# Exploring a nanobody interface, one swap at a time

The target was a methyltransferase domain-containing protein from Bacillota.

Target sequence: MSEHDLTKLAGTFDRVARYFDIVRPLFIGPYRRAAEYALDRLVTSNSSPSIMDIGTGTGTLAGAFAAQGAKVTGVDISRGMLEQARKKHGHRVHFIQAPAHAPGRFGDDSFDMVSAAFALHEMPTDYRARVLGEMKRLAGQKVLIIDYIPNPNPVITLVEHVEKSYYRQFLAEIDDQLKQLFNNYEKKKLNHFMGLYLCDTGVRR

Starting nanobody, numbered sequentially rather than by an antibody scheme: EVQLVESGGGLVQAGESLRLSCAASGSTSSISGYGWYRQPPGKQREGVAAITRRDKITYAESVKGRFAISKANAKNTVYLQMNSLRPEDTAVYYCKVGLTSDSYWGQGTQVTVSS

Predicted starting complex, target first:
Amino acid sequence: MSEHDLTKLAGTFDRVARYFDIVRPLFIGPYRRAAEYALDRLVTSNSSPSIMDIGTGTGTLAGAFAAQGAKVTGVDISRGMLEQARKKHGHRVHFIQAPAHAPGRFGDDSFDMVSAAFALHEMPTDYRARVLGEMKRLAGQKVLIIDYIPNPNPVITLVEHVEKSYYRQFLAEIDDQLKQLFNNYEKKKLNHFMGLYLCDTGVRR
Amino acid sequence: EVQLVESGGGLVQAGESLRLSCAASGSTSSISGYGWYRQPPGKQREGVAAITRRDKITYAESVKGRFAISKANAKNTVYLQMNSLRPEDTAVYYCKVGLTSDSYWGQGTQVTVSS
């Protein structure tokens, strides 16, 4: 993905930020439950597991992890999103501006878990595969994905069409992409339109 | 379903050693990691040591240099060697296993370290 394409993607995320603020209450509960669920499935030597949240946006999922005692690094390409995230969560979450495929100079297994919420459906197939690969490399135990599941809601389909996301490609391809990277993962419904994928990084392809 | 049985606890004097064992049985083929946790009297459960399937080991700061975690994959067993024990190490020790979509806890084993 070129520098120009990354700049365009960042601009798209900035526009989505305004819509997300309006609907954020619909996400807080499911995100808190997903964070609790995923953290309960880690094995750790301390009460502060390390989490990297890719595409952290305004930091809602990162904040949910931090509220449960995790040491969280949130990553996003959008400066506007991160300014909002730092206002809300900067006292307990460390935020880095970086692209999802290169979130910083971190070694293999540097984090107990790497997460992404409503970021992967915005990515074309090849870029999503690169980002998933990097998430797997960085995560010592789990990769957590929260995103759309198949749903009957035509408003979601229209909104994602207007935003020119890769929503339909994501729904069609994500299971195959995860099967290629992870021997095992769990799918779990969070509500009528979103779900989680919890992937075990302890087993390689 | 996975069952975990801890053993090796007991009463010891400060400065002595104990070795805890935790044997996993049942559907164990997908175990991704092991952890040791402890719950001191009147306090919340805390992590002590962890080892992943890829052999990444971490320790709580309070036990670094004194405790050592290891595993025997063929036996589905994790161990905690506890050296130079102190009265503040007194706790119920629990093992935990992580699987792809689940985790399981052992019943706990008491470790008491007297002055």
């Amino acid at each position: 993905m070129s520098e120009h394409d990354l700049t365009k993607l960042a601009g798209t995320f900035d526009r989505v930020a305004r819509y997300f603020d309006i609907v954020r209450p619909l996400f807080i509960g499911p995100y808190r439950r997903a964070a609790e669920y995923a953290l309960d499935r880690l094995v750790t030597s301390n009460s502060s597991p390390s989490i990297m949240d890719i595409g952290t946006g305004t930091g809602t999922l990162a904040g949910a992890f931090a509220a449960q005692g995790a040491k969280v690094t949130g990553v996003d390409i959008s400066r506007g999103m991160l300014e909002q995230a730092r206002k809300k969560h900067g006292h307990r979450v460390h935020f880095i501006q970086a692209p999802a495929h290169a979130p910083g100079r971190f070694g293999d297994d540097s984090f107990d878990m790497v997460s992404a919420a409503f970021a992967l459906h915005e990515m074309p197939t090849d870029y999503r595969a690169r980002v998933l690969g990097e998430m797997k490399r960085l995560a010592g135990q789990k990769v957590l994905i929260i995103d759309y599941i198949p749903n009957p809601n035509p408003v979601i389909t229209l909104v994602e069409h207007v935003e020119k996301s890769y929503y339909r490609q994501f729904l069609a391809e994500i299971d195959d992409q995860l099967k290629q990277l992870f021997n095992n993962y769990e799918k779990k419904k969070l509500n009528h339109f979103m779900g989680l994928y919890l992937c075990d990084t302890g087993v390689r392809r | 379903e996975v069952q975990l049985v801890e053993s090796g606890g007991g009463l010891v004097q400060a400065g002595e050693s104990l070795r805890l064992s935790c044997a996993a049985s049942g559907s164990t083929s997908s175990i991704s990691g092991y952890g040791w946790y402890r719950q001191p009297p009147g306090k919340q459960r805390e992590g002590v040591a962890a080892i992943t399937r890829r052999d990444k080991i971490t320790y709580a700061e309070s036990v670094k240099g004194r405790f050592a975690i290891s595993k025997a994959n063929a036996k589905n067993t994790v161990y905690l060697q506890m050296n130079s024990l102190r009265p503040e190490d007194t706790a119920v020790y629990y093992c935990k296993v992580g699987l792809t979509s689940d985790s399981y806890w052992g019943q706990g084993t008491q470790v008491t370290v007297s002055s």

All structures and binding effects here were computed, and none should be taken as an experimental finding.

## 1. T100L

For the T100L variant, predicted binding was about the same as for the starting sequence. In the binder's CDR3, Thr100 had rested against the target's Asn184, Tyr185 and Asp200, hydrogen-bonding to Asp200 and, through its backbone, to Lys142. Leucine lost both bonds but reached further, to Glu186, Leu198 and Cys199. Broader packing may have offset the lost bonds, though neighbouring contacts also shifted. The parent sequence was kept.

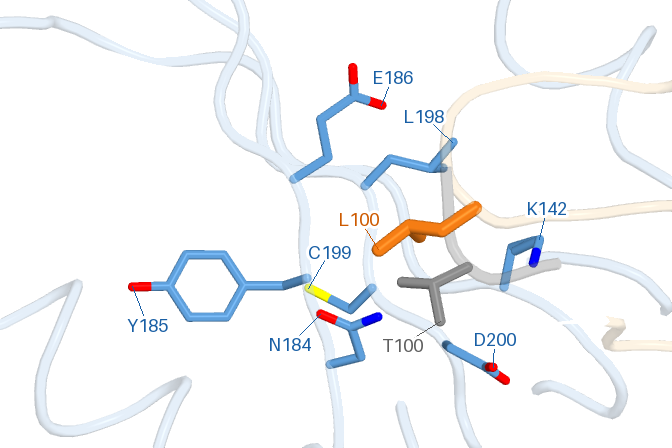
T100L near the target's Lys142, Asn184 and Asp200, with the old side chain gray, the new one orange and target residues blue. Throughout, dashed lines are the polar contacts of just the one model drawn; some don't hold up in repeat predictions, and the text doesn't count them.

## 2. T52S

Introducing T52S brought a decline in predicted binding. Thr52, in CDR2, had only grazed the target's Gly140 and Gln141, and serine made no lasting contact. The binder's Lys56 also lost its hydrogen bond to the backbone of target Asp109. Threonine's extra methyl group may have helped hold CDR2 in shape, and it was retained.

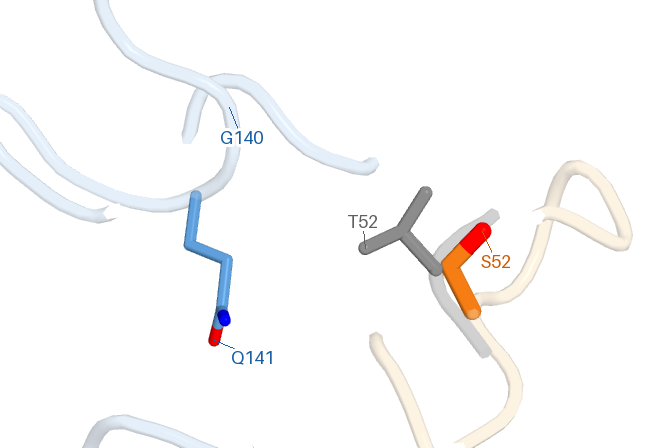
T52S beside the target's Gly140 and Gln141.

## 3. T100W

With T100W in place, the target was predicted to be engaged far worse than by the parent sequence. Tryptophan kept the backbone bond to the target's Lys142 and added packing against Glu186, but lost the hydrogen bond to Asp200. Leucine had lost that bond without a net cost, so the likelier problem was fitting a large, rigid ring against these strands. The swap was dropped.

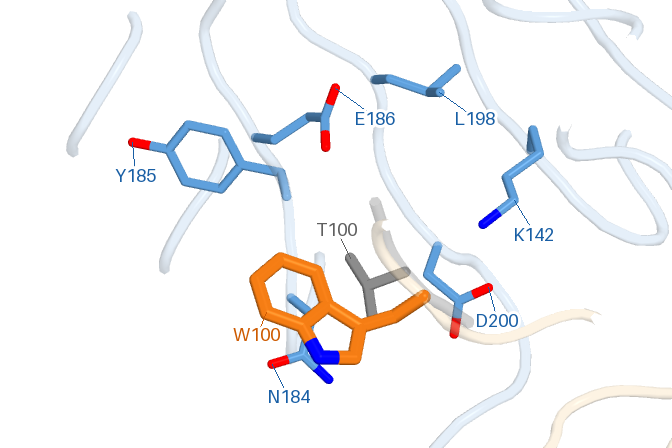
T100W with the target's Lys142, Glu186 and Asp200.

## 4. T58S

Put simply, T58S left the binder predicted to stick just about as before. Both threonine and serine at this CDR2 position hydrogen-bonded to Ser45 in a target loop, suggesting that the shared hydroxyl sufficed and the methyl group was dispensable. The parent sequence stood.

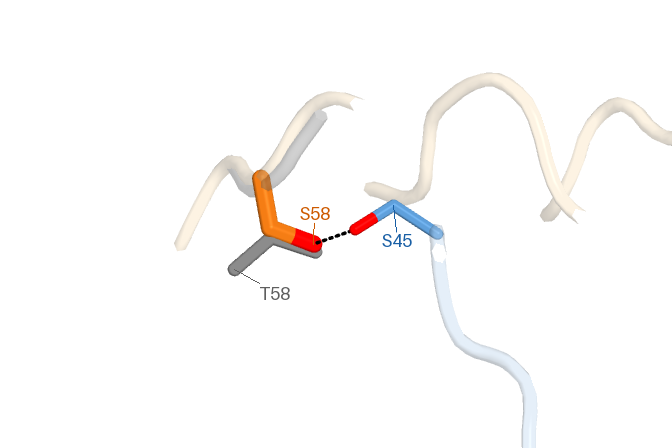
T58S next to the target's Ser45.

## 5. V97P

V97P, in the binder's CDR3, left modelled binding essentially as it was. Valine and proline both only brushed the target's Val43. Elsewhere, the binder's Thr100 lost its hydrogen bond to target Asp200, while binder Arg53 gained a salt bridge to that residue. These and other shifts apparently balanced, and the swap was not kept.

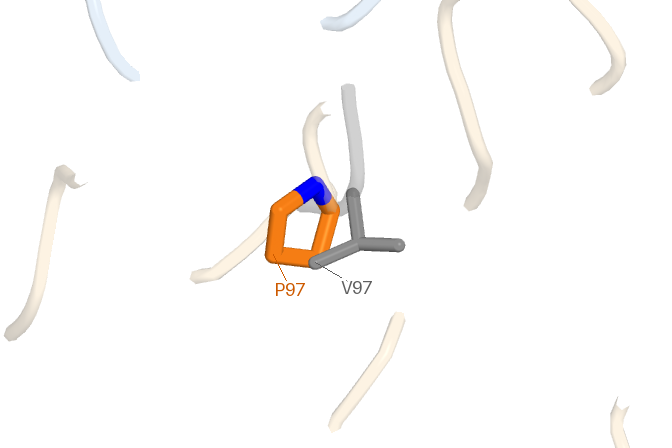
V97P, with no target residue near enough to be drawn.

## 6. A50L

For the A50L variant, the interface was predicted to bind far worse. Ala50, in CDR2, had sat against the target's Thr44. With leucine, the binder could not be placed on the target with any confidence, so there were no reliable new contacts to compare. The larger side chain probably did not fit against this loop, and alanine stayed.

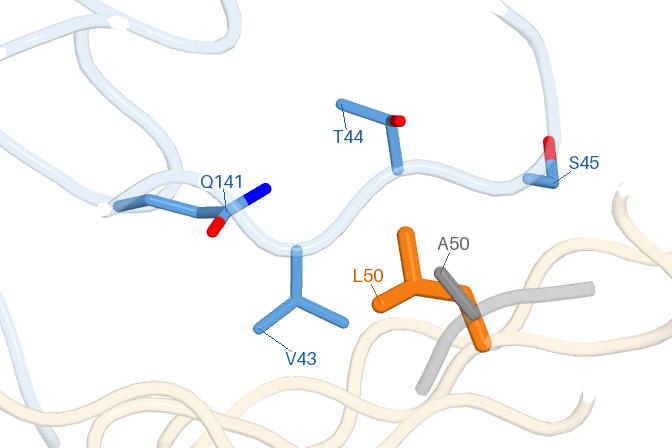
A50L by the target's Val43, Thr44, Ser45 and Gln141.

## 7. S30G

Introducing S30G produced no real shift in predicted binding. This CDR1 position was only marginally in touch with the target's Asp200, as serine or as glycine, so the side chain seemed to contribute little. Binder Arg54 stopped packing against target Arg204 at no evident cost. The parent sequence was unchanged.

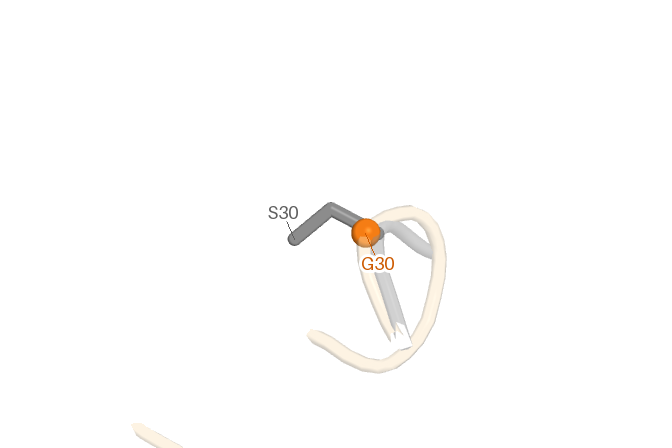
S30G, with no target residue lying close enough to show.

## 8. S101D

With S101D in place, modelled engagement of the target was worse than with the parent sequence. Like serine, aspartate at this CDR3 position bonded through its backbone to the target's Arg41 and lay against Glu186. The contacts alone therefore did not explain the decline, but repulsion between the new carboxylate and Glu186 was a plausible cause. Serine was retained.

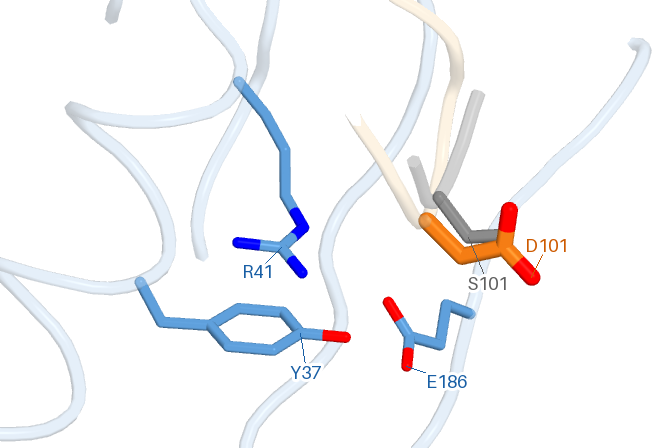
S101D among the target's Tyr37, Arg41 and Glu186.

## 9. R54K

R54K made the binder stick more tightly, according to the prediction. In CDR2, Arg54 had formed a salt bridge with the target's Asp109 and hydrogen bonds to the backbones of Ala139, Gly140 and Thr201, but it had also pressed against the positively charged Arg204.

Lysine kept these polar contacts except the one to Gly140, added a bond to the Thr201 side chain, and packed against Thr201 and Gly202. Its smaller charged tip may have suited the space between these loops, preserving the salt bridge while avoiding Arg204. This design became the parent sequence.

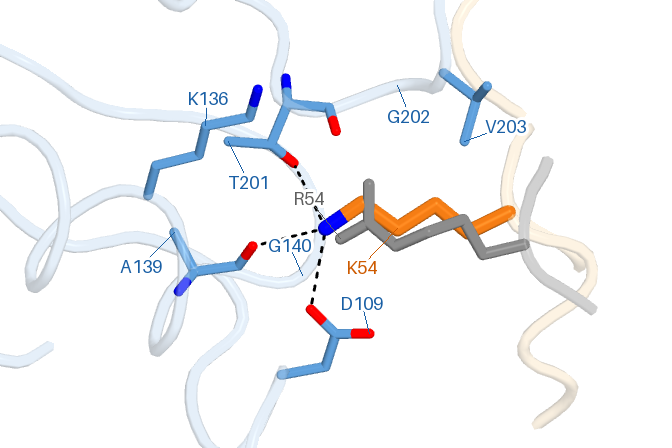
R54K with the target's Asp109, Ala139, Gly140, Thr201 and Gly202.

## 10. G98A

G98A, in CDR3, strengthened predicted binding over the Lys54 parent sequence. Glycine had scarcely reached the target's Arg41 and Val43, whereas alanine packed against Arg41. The added methyl group probably filled a small gap and may have stiffened the loop.

The binder's Lys96 lost its packing against target Val43, and binder Ser32 gained a hydrogen bond to target Lys142. That bond had also appeared in designs 1 and 5 without a net benefit, making it a less convincing explanation. G98A was carried forward alongside R54K.

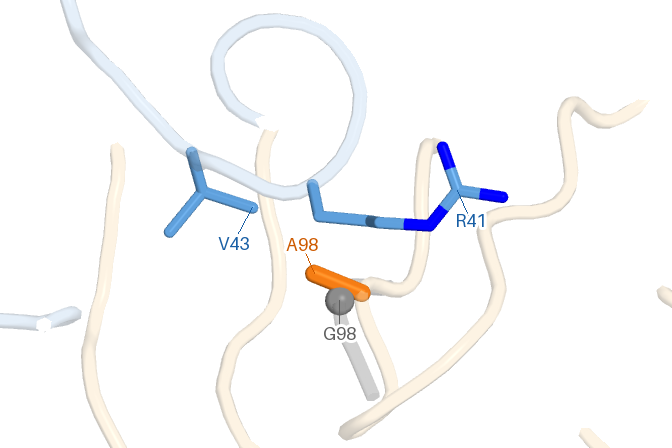
G98A beside the target's Arg41 and Val43.

## 11. D102G

For the D102G variant, predicted binding hardly differed from that of the new parent sequence. Asp102, in CDR3, had formed a salt bridge with the target's Arg41, which glycine only skimmed. The loop's other contacts rearranged, possibly in compensation: binder Thr100 gained hydrogen bonds to target Arg41 and Asn184, while binder Leu99 and Ser101 each lost a backbone bond. The swap was not adopted.

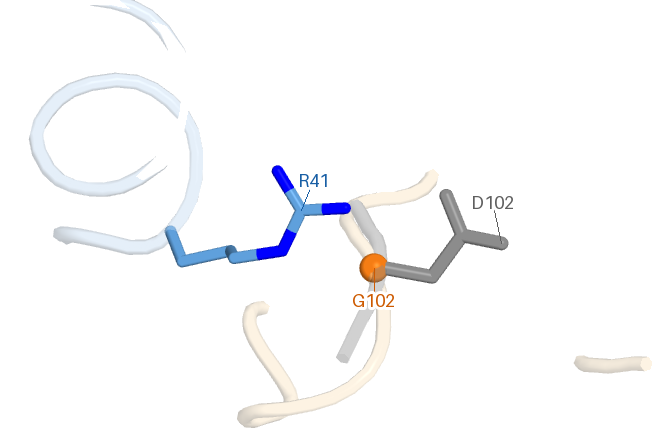
D102G near the target's Arg41.

## 12. S32R

Introducing S32R lowered predicted binding. In CDR1, Ser32 had hydrogen-bonded to the target's Lys142. Arginine gave up that bond and instead packed against Asp200, forming a salt bridge. The new ion pair may not have repaid the cost of placing a long, positive side chain near Lys142. Serine stayed.

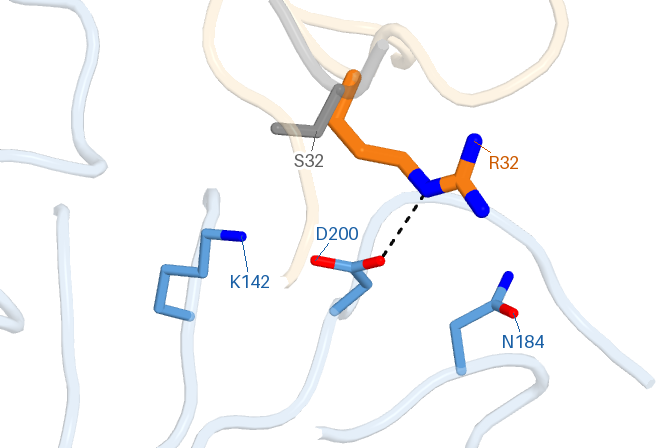
S32R with the target's Lys142, Asn184 and Asp200.

## 13. S103G

With S103G in place, the target was predicted to be held far less well than by the parent sequence. Ser103, in CDR3, had hydrogen-bonded to both the backbone and the side chain of Asp40 in a target helix. Glycine made only glancing contact with Asp40 and Arg41. Losing the hydroxyl probably removed an anchor, and glycine may also have loosened the loop. The swap was discarded.

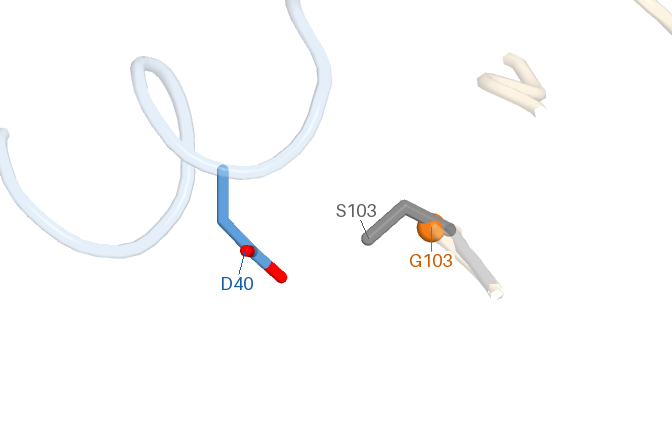
S103G next to the target's Asp40.

## 14. R53K

In short, R53K left the binder expected to stick about as tightly as before. Arginine and lysine at this CDR2 position both lay against the target's Gly202, a contact that apparently did not need arginine's guanidinium group. The parent sequence was kept.

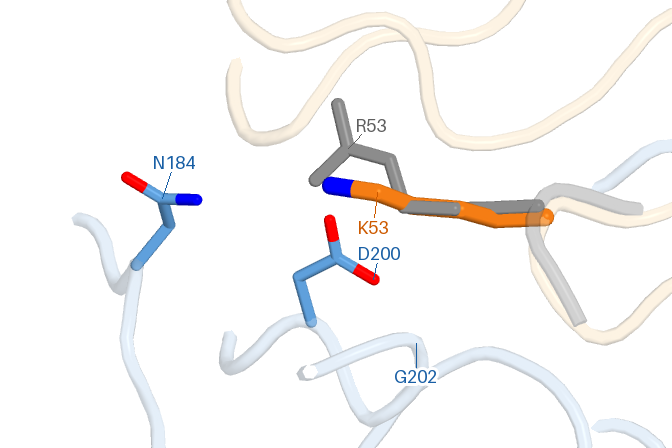
R53K near the target's Asn184, Asp200 and Gly202.

## 15. D102Q

D102Q, in CDR3, left predicted binding much as it was. Neutral glutamine lost aspartate's salt bridge to the target's Arg41 and made little contact in its place. Together with the glycine result, this suggested that the bridge added little, as is common for ion pairs exposed to water. The parent sequence stood.

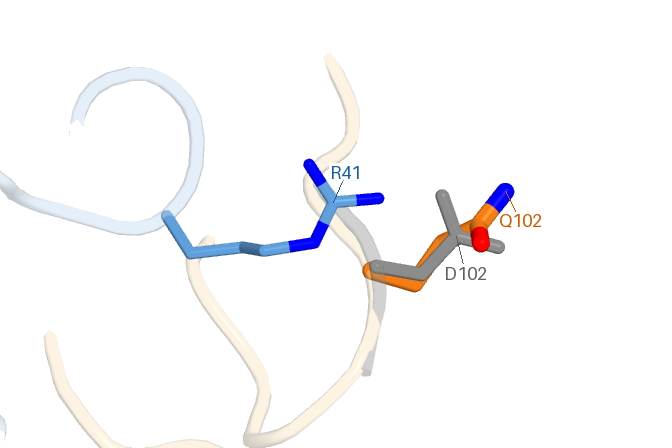
D102Q beside the target's Arg41.

## What the predictions favored

The best design carried R54K and G98A. It was predicted to bind far better than the starting nanobody, with a confidently modelled interface.

Final sequence: EVQLVESGGGLVQAGESLRLSCAASGSTSSISGYGWYRQPPGKQREGVAAITRKDKITYAESVKGRFAISKANAKNTVYLQMNSLRPEDTAVYYCKVALTSDSYWGQGTQVTVSS

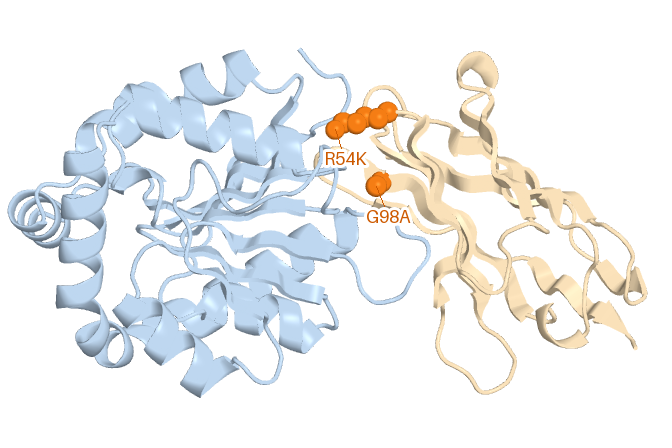
The whole final complex, with the target pale blue, the binder pale orange and the side chains that differ from the start as orange spheres.

CDR2 and CDR3 carried most of the interface. In CDR2, the predictions favored lysine at 54 to pair with the target's Asp109, alanine at 50 against Thr44, and threonine at 52 beside Gln141. Either hydroxyl side chain at 58 served for target Ser45.

In CDR3, they favored alanine at 98 against the target's Arg41, serine at 103 to bond with Asp40, serine at 101 beside Glu186, and a medium-sized threonine or leucine at 100. In CDR1, serine at 32 suited target Lys142. The binder's Tyr37, Lys56, Tyr59, Lys96 and Leu99 also made hydrogen bonds but were never varied, while positions 30, 53, 97 and 102 tolerated the swaps tried.

The changes to avoid, on these predictions, were added bulk at binder position 50, a large ring at 100, negative charge at 101, arginine at 32, and trimming Thr52 or Ser103. Overall, the modelled target favored small, close-fitting side chains and well-placed hydrogen bonds over extra bulk or additional salt bridges.